The binder covers a broad, largely acidic face of its target, a Tenacibaculum protein of the SMI1/KNR4 (SUKH-1) family. Helices rich in aspartate and glutamate run through this surface, interspersed with hydrophobic patches and bordered by loops carrying glycines and aromatic side chains.

Target sequence: MKITDSIEKISPDKFGQFVKVYDLNLPNSYTEFILQNNGGYPDKSNFYSKKVGLDFDFDFFYSIDLEYKGNDVLDALDDLVTVNEIIDDYQIEEKELSEFLYPFGQNSGGATYCISTKDEDYGTVYLHYWDGSSLQYVCGSFEEFIEGLK

The starting design is a 73-residue minibinder with three helices: MSLFPGRSSRDERQYLIRFLAHLTAVGWILERAEEKGKDVEEVGERLLDFLYDRFIGRDDDDDRIERYLRRRR

Predicted starting complex, target first:
């Protein structure tokens, strides 16, 4: 898989500070990936999920960039938190909302691929749809996702 | 004028797509708030602040960190 338009690599020290400040426990496969590829567009755009029996389109990976706004992990994290806070504060949805989601990319429609950091399903990849704030299971790990992109 | 300063043309398009997807969340939340008899004006103000942060400015990094950690505990 080739990735274009990555931004400047994040140093291991900066990444360590980021995960410490945000109290994140991220899978090793993602950590290895983001240290080598800080965001960008892969030359592969489809993932077939054997467990779900569906194809999922993929557009690009979010970068970690603290210098400007836009398609990066921090913006997506803030958006997920803010939307969930509004839903919770005003009781817009009665069922429990997904928590502990780490956004790593999006599809062509703007839905957000996330890794679960919750103990129960740690490392599971979901696709979060903003319309309805719903989660779709994709696969069991970031490694499986990356290795399966075609 | 550029809507998203400091971004490539491809990045601008993808940022716009993400913004439009977030607008679908805004519409959905307002519809649900009305259906459940919530204060739609107050919810709308909160959603406008959300969109404002996306377009005009961003909260201080410390504020984002604190909100994130508070949400997670």
């Amino acid at each position: 898989m080739k990735i274009t338009d990555s931004i400047e690599k994040i140093s291991p020290d900066k990444f360590g500070q980021f995960v410490k400040v945000y109290d994140l426990n991220l899978p090793n496969s993602y950590t290895e990936f983001i240290l080598q590829n800080n965001g960008g567009y892969p030359d592969k755009s489809n993932f077939y999920s054997k467990k779900v029996g569906l194809d999922f389109d993929f557009d690009f990976f979010y970068s970690i960039d603290l210098e400007y706004k836009g398609n990066d992990v921090l913006d997506a994290l803030d958006d997920l938190v803010t939307v969930n806070e509004i839903i919770d504060d005003y009781q817009i949805e009665e069922k429990e909302l997904s928590e502990f989601l780490y956004p790593f990319g999006q599809n062509s429609g703007g839905a957000t691929y996330c890794i679960s950091t919750k103990d129960e399903d740690y490392g599971t990849v979901y696709l979060h749809y903003w319309d309805g704030s719903s989660l779709q299971y994709v696969c069991g790990s970031f490694e499986e996702f990356i290795e399966g992109l075609k | 004028m550029s809507l998203f300063p400091g971004r490539s043309s491809r990045d601008e398009r993808q940022y716009l797509i993400r913004f439009l997807a977030h607008l679908t969340a805004v519409g959905w939340i307002l519809e649900r708030a009305e259906e459940k008899g919530k204060d739609v004006e107050e919810v709308g103000e909160r959603l406008l602040d959300f969109l404002y942060d996306r377009f005009i400015g961003r909260d201080d990094d410390d504020d984002r960190i604190e909100r994130y950690l508070r949400r997670r505990r």

All structures and effects on binding described here are computed, not measured in a laboratory.

At the start, binder helix 1 stretches from target D5 and Y41, past W130, to I92. Helix 2 lies along the target from D79 to Y90, and helix 3 reaches target V21 and Y22. Each trial applies script-chosen swaps to the parent, meaning the best design so far.

Trial 1 models W28Q, I56Q and R64N, which appear to impair binding. In helix 1, W28 rests against target I87, E93, G132 and S133, whereas glutamine reaches only D131. Position 56 has no steady contact and position 64 only glancing ones, before or after, so losing the broad indole ring is the likeliest cause.

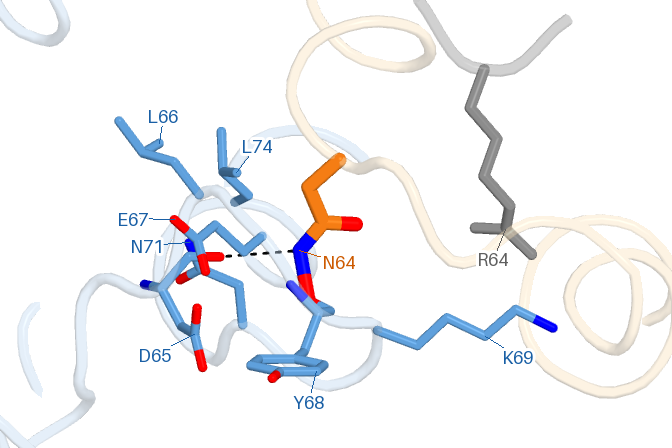
R64N near target D65, L66, E67, N71 and L74, with the old binder laid onto the new pose, the old side chain gray, the new one orange and target residues blue. The close-ups each come from a single predicted structure, whose polar contacts are dashed; the text counts only contacts that most of the models share.

With R7E, A33Q and G57E in trial 2, predicted affinity falls sharply. The parent's loop residue R7 lies against target Y68 and G70 and hydrogen-bonds to the K69 backbone, while binder A33 and G57 make little or no contact. The variant cannot be placed reliably, so repulsion between the new glutamates and the acidic target is only a guess.

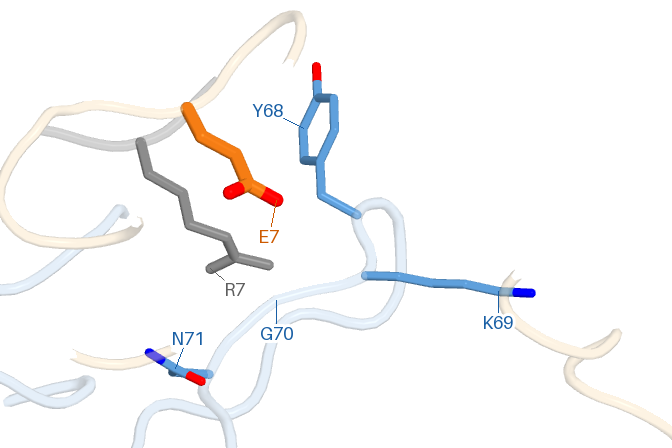
R7E beside target Y68, K69, G70 and N71.

For modelled binding, trial 3's W28H, R46H and R64I are strongly detrimental. No dependable arrangement of the complex emerges. In the parent, R46 on helix 2 forms salt bridges with target E85 and D89, which a shorter, mostly neutral histidine is unlikely to keep. Replacing the binder's W28 may compound the damage.

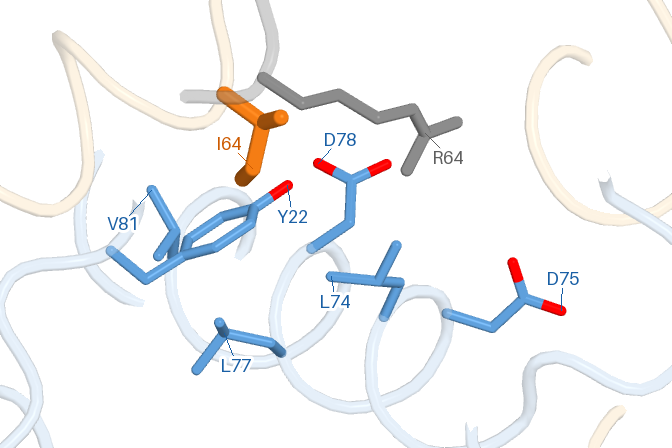
R64I near target Y22, L74, D75 and D78.

Trial 4 introduces V43Y and I65V, which are predicted to weaken binding. On helix 2, tyrosine keeps valine's contact with target Y90, bonds to its backbone and reaches I92. On helix 3, the smaller V65 still meets target V21 and Y22. These local contacts do not explain the decline, though elsewhere binder F50 loses target V83.

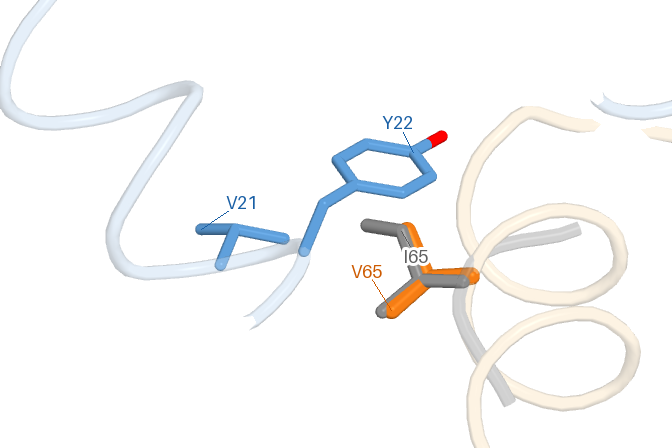
I65V against target V21 and Y22.

With V43M and R64W in trial 5, computed affinity falls. Methionine adds target I92 to the Y90 contact, and tryptophan settles against target Q17, F18, V21, Y22 and L66. Meanwhile binder R7 loses target K69 and G70, and binder I29 loses target I92. The new hydrophobic packing may come at the expense of the existing fit.

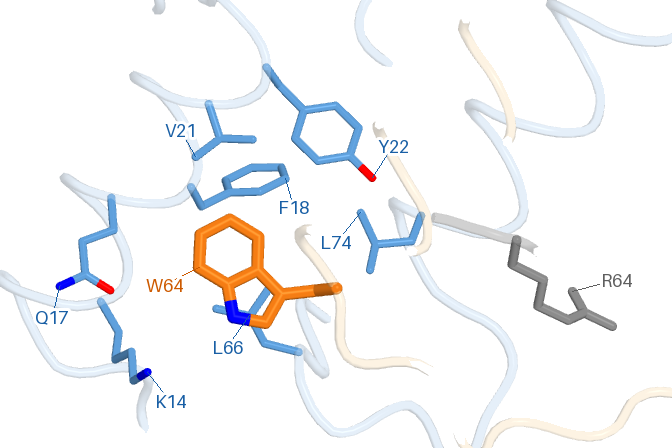
R64W among target Q17, F18, V21, Y22 and L66, with the old binder overlaid on the new pose.

As far as predicted binding goes, G6V, A21M and R46M in trial 6 are detrimental. Position 6 only grazes the target either way, and position 21 trades target G110 for W130. M46 still lies against target I86 and Y90 but cannot pair with E85 and D89, suggesting that arginine's charge matters as well as its long stem.

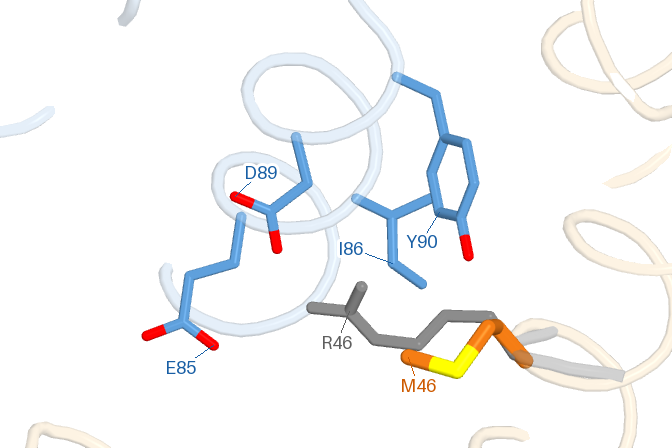
R46M beside target E85, I86, D89 and Y90.

Trial 7 models Q14F and R64F, and the pair appears to impair binding. On helix 1, F14 stays against target Y41 and F60 but cannot keep glutamine's hydrogen bond to target D59. F64 finds much the same patch as the earlier tryptophan, while binder Y15 loses target G70 and N71. Either swap could be responsible.

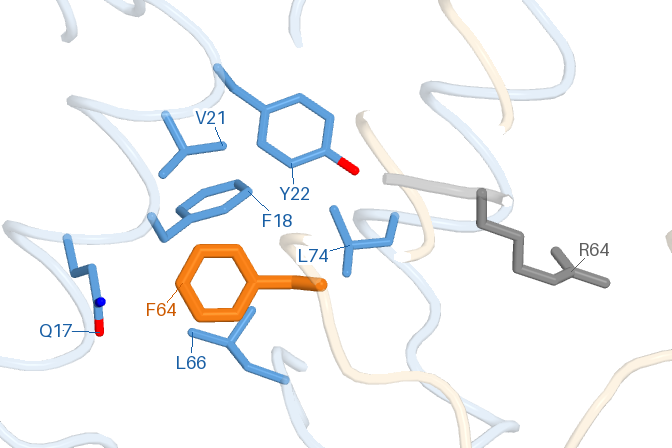
R64F near target Q17, F18, V21 and L66, with the old binder overlaid on the new pose.

With W28H, A33Y and R67F in trial 8, predicted affinity drops steeply. The variant's placement is too uncertain to read contacts from. The swaps shrink the ring at binder position 28, add bulk near target I92 and remove the helix 3 charge that pairs with target D78, and their effects cannot be separated.

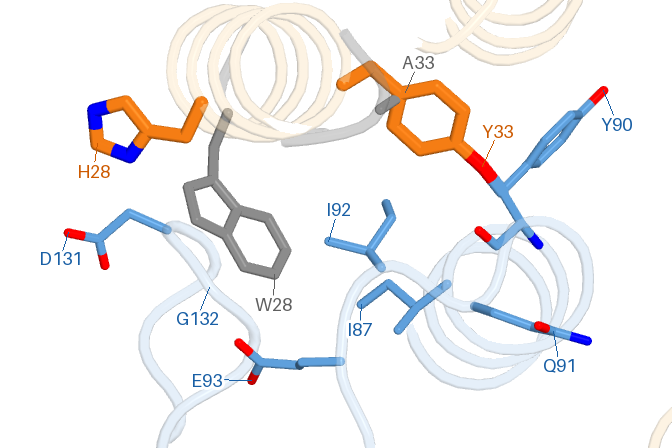
W28H and A33Y near target I87, I92, E93 and G132.

For computed binding, Y68V, R71S and R72Y in trial 9 are roughly neutral, and the starting design remains the parent. Position 68 exchanges target Y22 and L77 for V21, position 71 lets go of target V81 and N84, and position 72 leaves target F100. This end of helix 3 seems tolerant, at least in this parent.

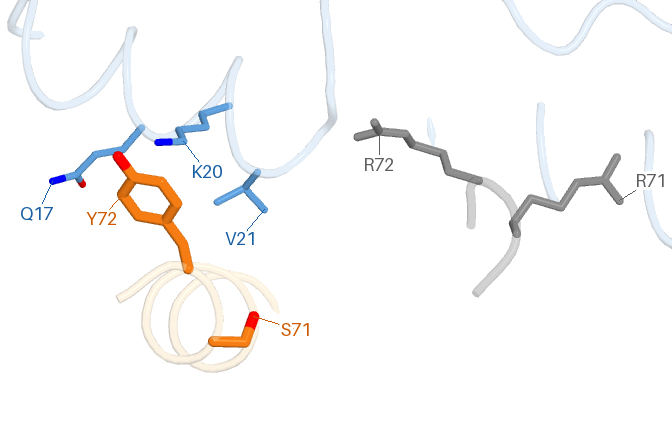
R72Y and R71S with target Q17, K20 and V21, the old binder overlaid on the new pose.

Trial 10 brings R7F, R46N and R54N, which are expected to impair binding. F7 loses hold of the target loop around Y68. On helix 2, N46 hydrogen-bonds to target Y90 but gives up the salt bridges, and N54 only brushes target D79, arginine's former partner. Removing so much positive charge plausibly suits this acidic face poorly.

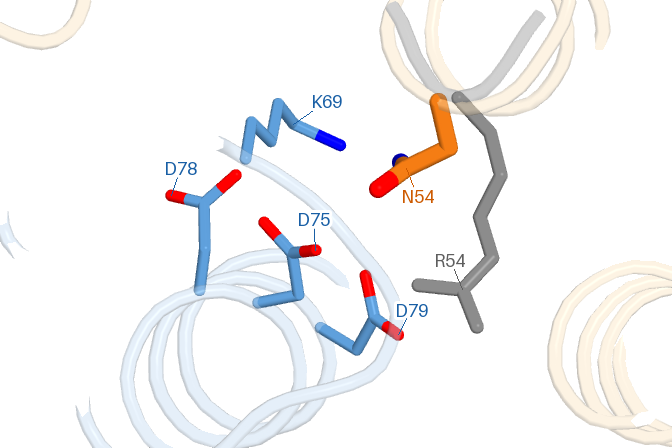
R54N near target K69, D75, D78 and D79.

With D61P and I65L in trial 11, predicted affinity rises. Leucine meets the same target V21 and Y22 as isoleucine, and position 61 has no steady contact either way. Elsewhere, binder R18 gains a salt bridge to target D72 and binder Y68 bonds to the target Y22 backbone, although binder D59 comes close to the like-charged target D78. Proline may steady the start of helix 3 while removing an acid, and leucine favors helices, but neither effect is isolated. Both swaps carry forward into the new parent.

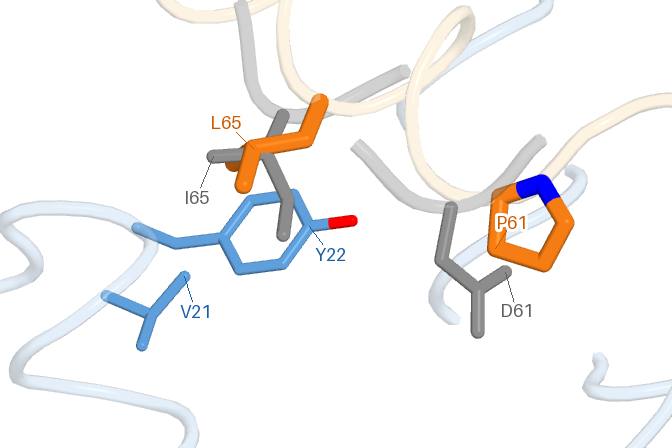
I65L and D61P with target V21 and Y22.

As far as modelled binding goes, I17L and R71Y in trial 12 are detrimental. L17 slips off target G109. Y71 hydrogen-bonds to target N84 and the backbone of L97, S98 and E99, but forfeits the salt bridges that this parent's R71 makes with target D88 and E99. The new bonds may not make up for those losses.

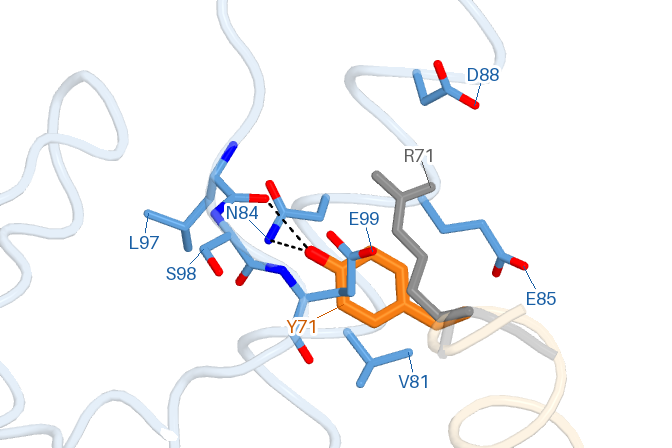
R71Y among target V81, N84, D88 and E99.

Trial 13 models R13T, A21L and W28V, which appear to impair binding severely. T13 loses the salt bridge to target D59, L21 adds bulk against target G109 and G110, and V28 leaves target I87, G132 and S133 for D131. Nearby binder I17 and T24 also lose contacts, suggesting that helix 1 sits less well.

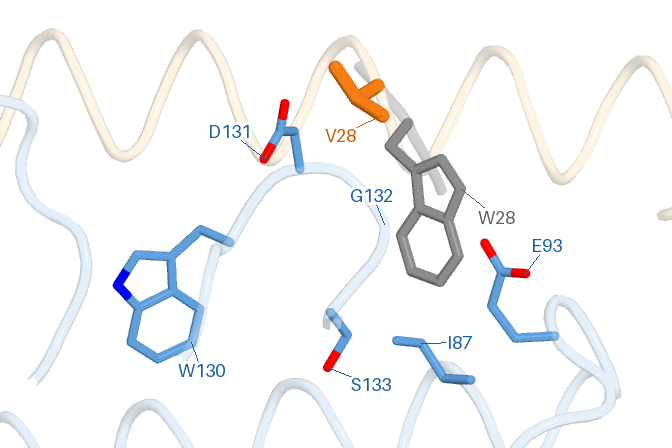
W28V near target I87, D131, G132 and S133.

With A21W, R67N and R72E in trial 14, computed affinity falls sharply. Tryptophan spreads over target G109, G110, W130 and D131, but both helix 3 positions disengage. Gone are R67's salt bridge to target D78 and R72's contacts with target D23, F100 and T117. Lost positive charge, bulk at position 21, or both may be responsible.

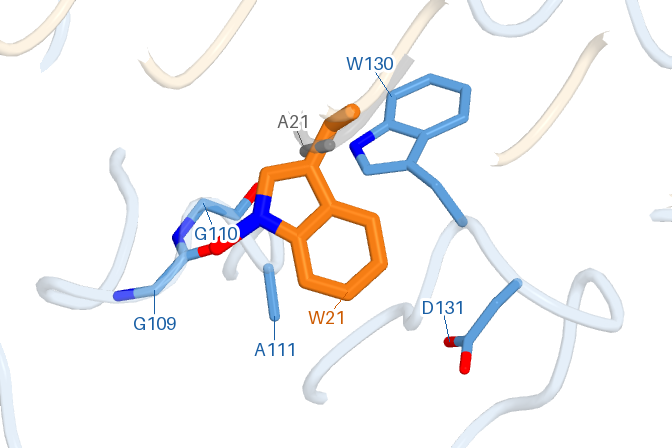
A21W against target G109, G110, W130 and D131.

For predicted binding, R13L and G57D in trial 15 are about neutral, so the parent stays. Leucine drops the salt bridge to target D59, and loop position 57 still has no steady contact. That bridge seems dispensable, which points toward A21L or W28V as the trouble in trial 13.

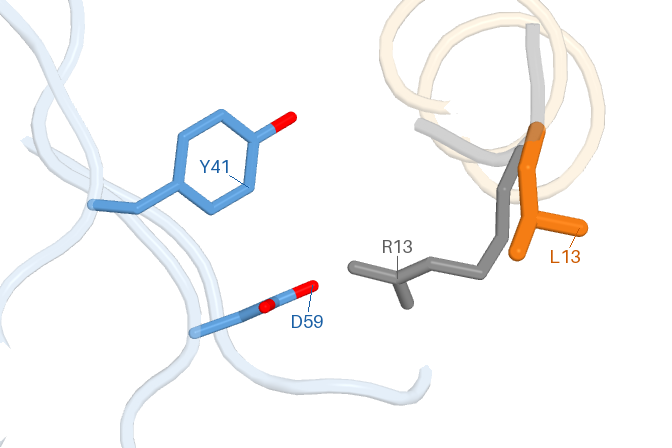
R13L beside target Y41 and D59.

Trial 16 introduces R10P and I29V in helix 1, and they are predicted to weaken binding. Proline loses arginine's salt bridge to target D5 and its contact with Y41, and may also disturb the helix. The shorter V29 keeps target I92 but no longer reaches I87.

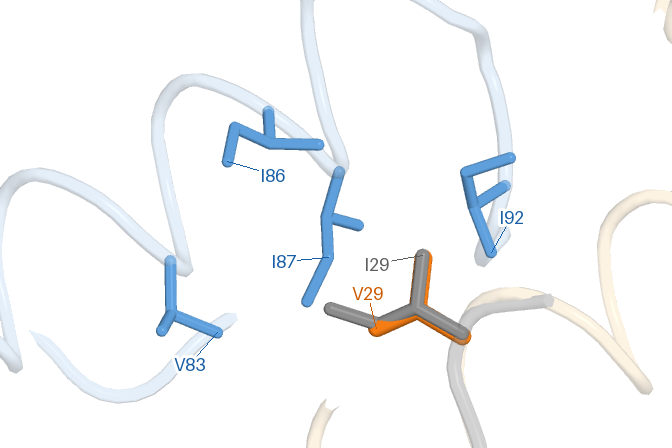
I29V near target V83, I86, I87 and I92.

With R10L and D59H in trial 17, modelled affinity falls. Histidine removes the binder's negative charge near target D78, which ought to help, but L10 loses target D5 and Y41. Since leucine suits a helix, those missing contacts offer a better shared explanation for trials 16 and 17 than helix disruption does.

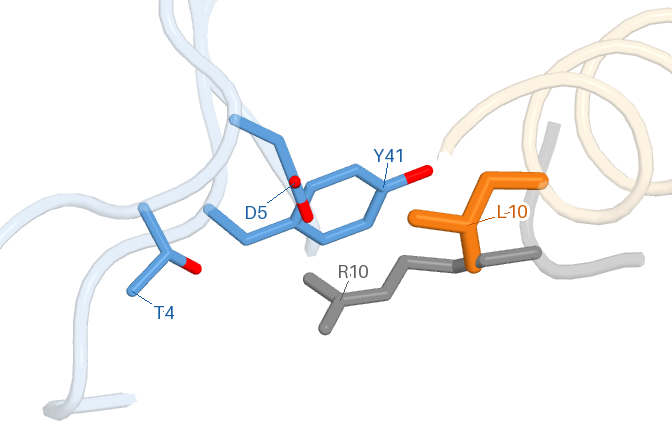
R10L beside target T4, D5 and Y41.

As far as computed binding goes, R46H and R72S in trial 18 are strongly detrimental. H46 holds target Y90 but loses I86 and the E85 salt bridge. S72 gives up target F100 and the hydrogen bonds to T117 and the D23 backbone. The starting design lacks those bonds, which might explain why replacing R72 is tolerated in trial 9.

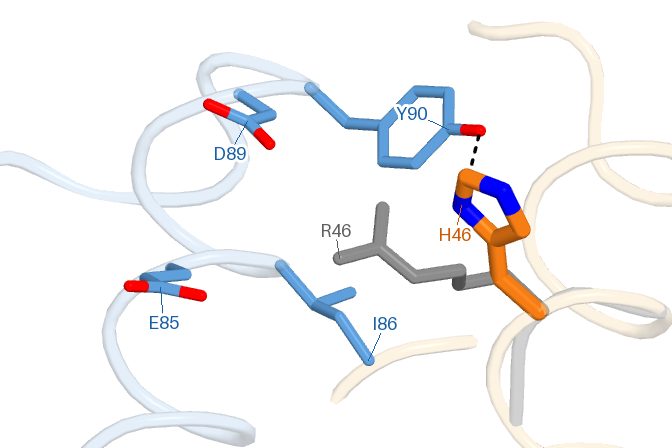
R46H beside target E85, I86, D89 and Y90.

Trial 19 models Q14S, I17A and F50W, which appear to enhance binding. Serine keeps target F60 and adds hydrogen bonds to target Y41 and D59, plus a backbone hydrogen bond with Q106. A17 still touches target G109, so smaller side chains may let helix 1 settle closer. On helix 2, W50 retains phenylalanine's contacts with target D79, T82 and V83 and adds a hydrogen bond to D79, as its indole NH allows. The swaps share the credit and are all kept.

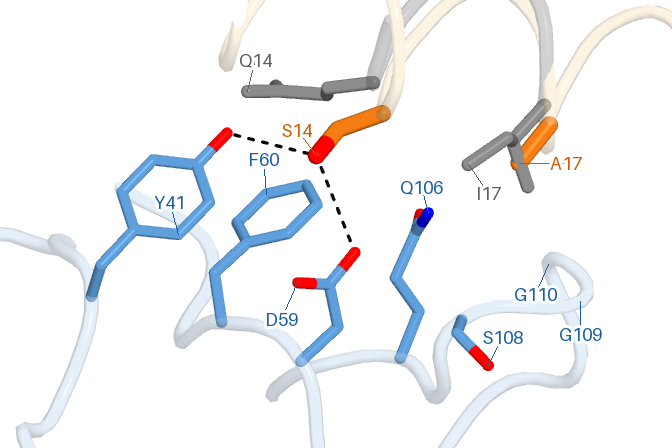
Q14S and I17A near target Y41, D59, F60, Q106 and G109.

The best design overall carries Q14S, I17A, F50W, D61P and I65L. It is predicted to bind far better than the start, with a confidently modelled interface.

Final sequence: MSLFPGRSSRDERSYLARFLAHLTAVGWILERAEEKGKDVEEVGERLLDWLYDRFIGRDDPDDRLERYLRRRR

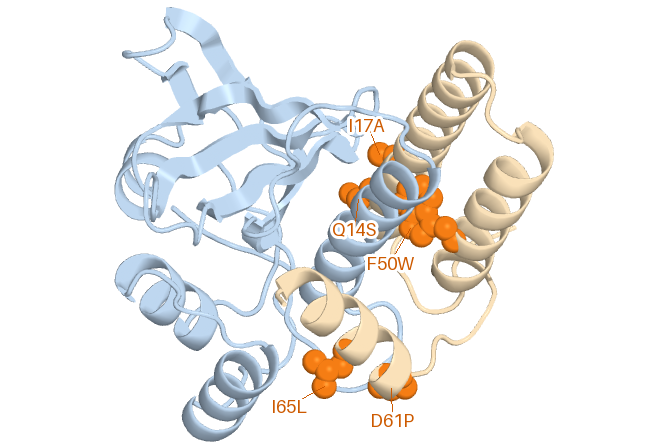
The whole final complex, with the target pale blue, the binder pale orange and side chains that differ from the start shown as orange spheres.

The predictions favor a binder that meets this target's acids with long, positive side chains, though every trial combines swaps and lessons about single positions remain inferences. The best supported are binder R10, against target D5, and R46, against target E85 and D89. Binder R18, R54, R64 and R67 cover the target's acidic stretch from D72 to D79, and binder R71 and R72 seem worth keeping once P61 and L65 are present.

For packing, the predictions favor tryptophan at binder position 28, against target I87, G132 and S133, and an aromatic hydrogen-bond donor at 50, against target D79. They also favor a small polar residue at binder position 14, alanines at 17 and 21 facing target G109 and G110, and proline at 61 together with leucine at 65, which covers target V21 and Y22.

The changes to avoid are those that recur in designs predicted to bind less well: shrinking binder W28, replacing R10 or R46, enlarging A21 or V43, and putting an aromatic ring at position 64. Extra bulk often finds new contacts on this surface, but the favored designs gain polar bonds while keeping the central packing and most of the salt bridges.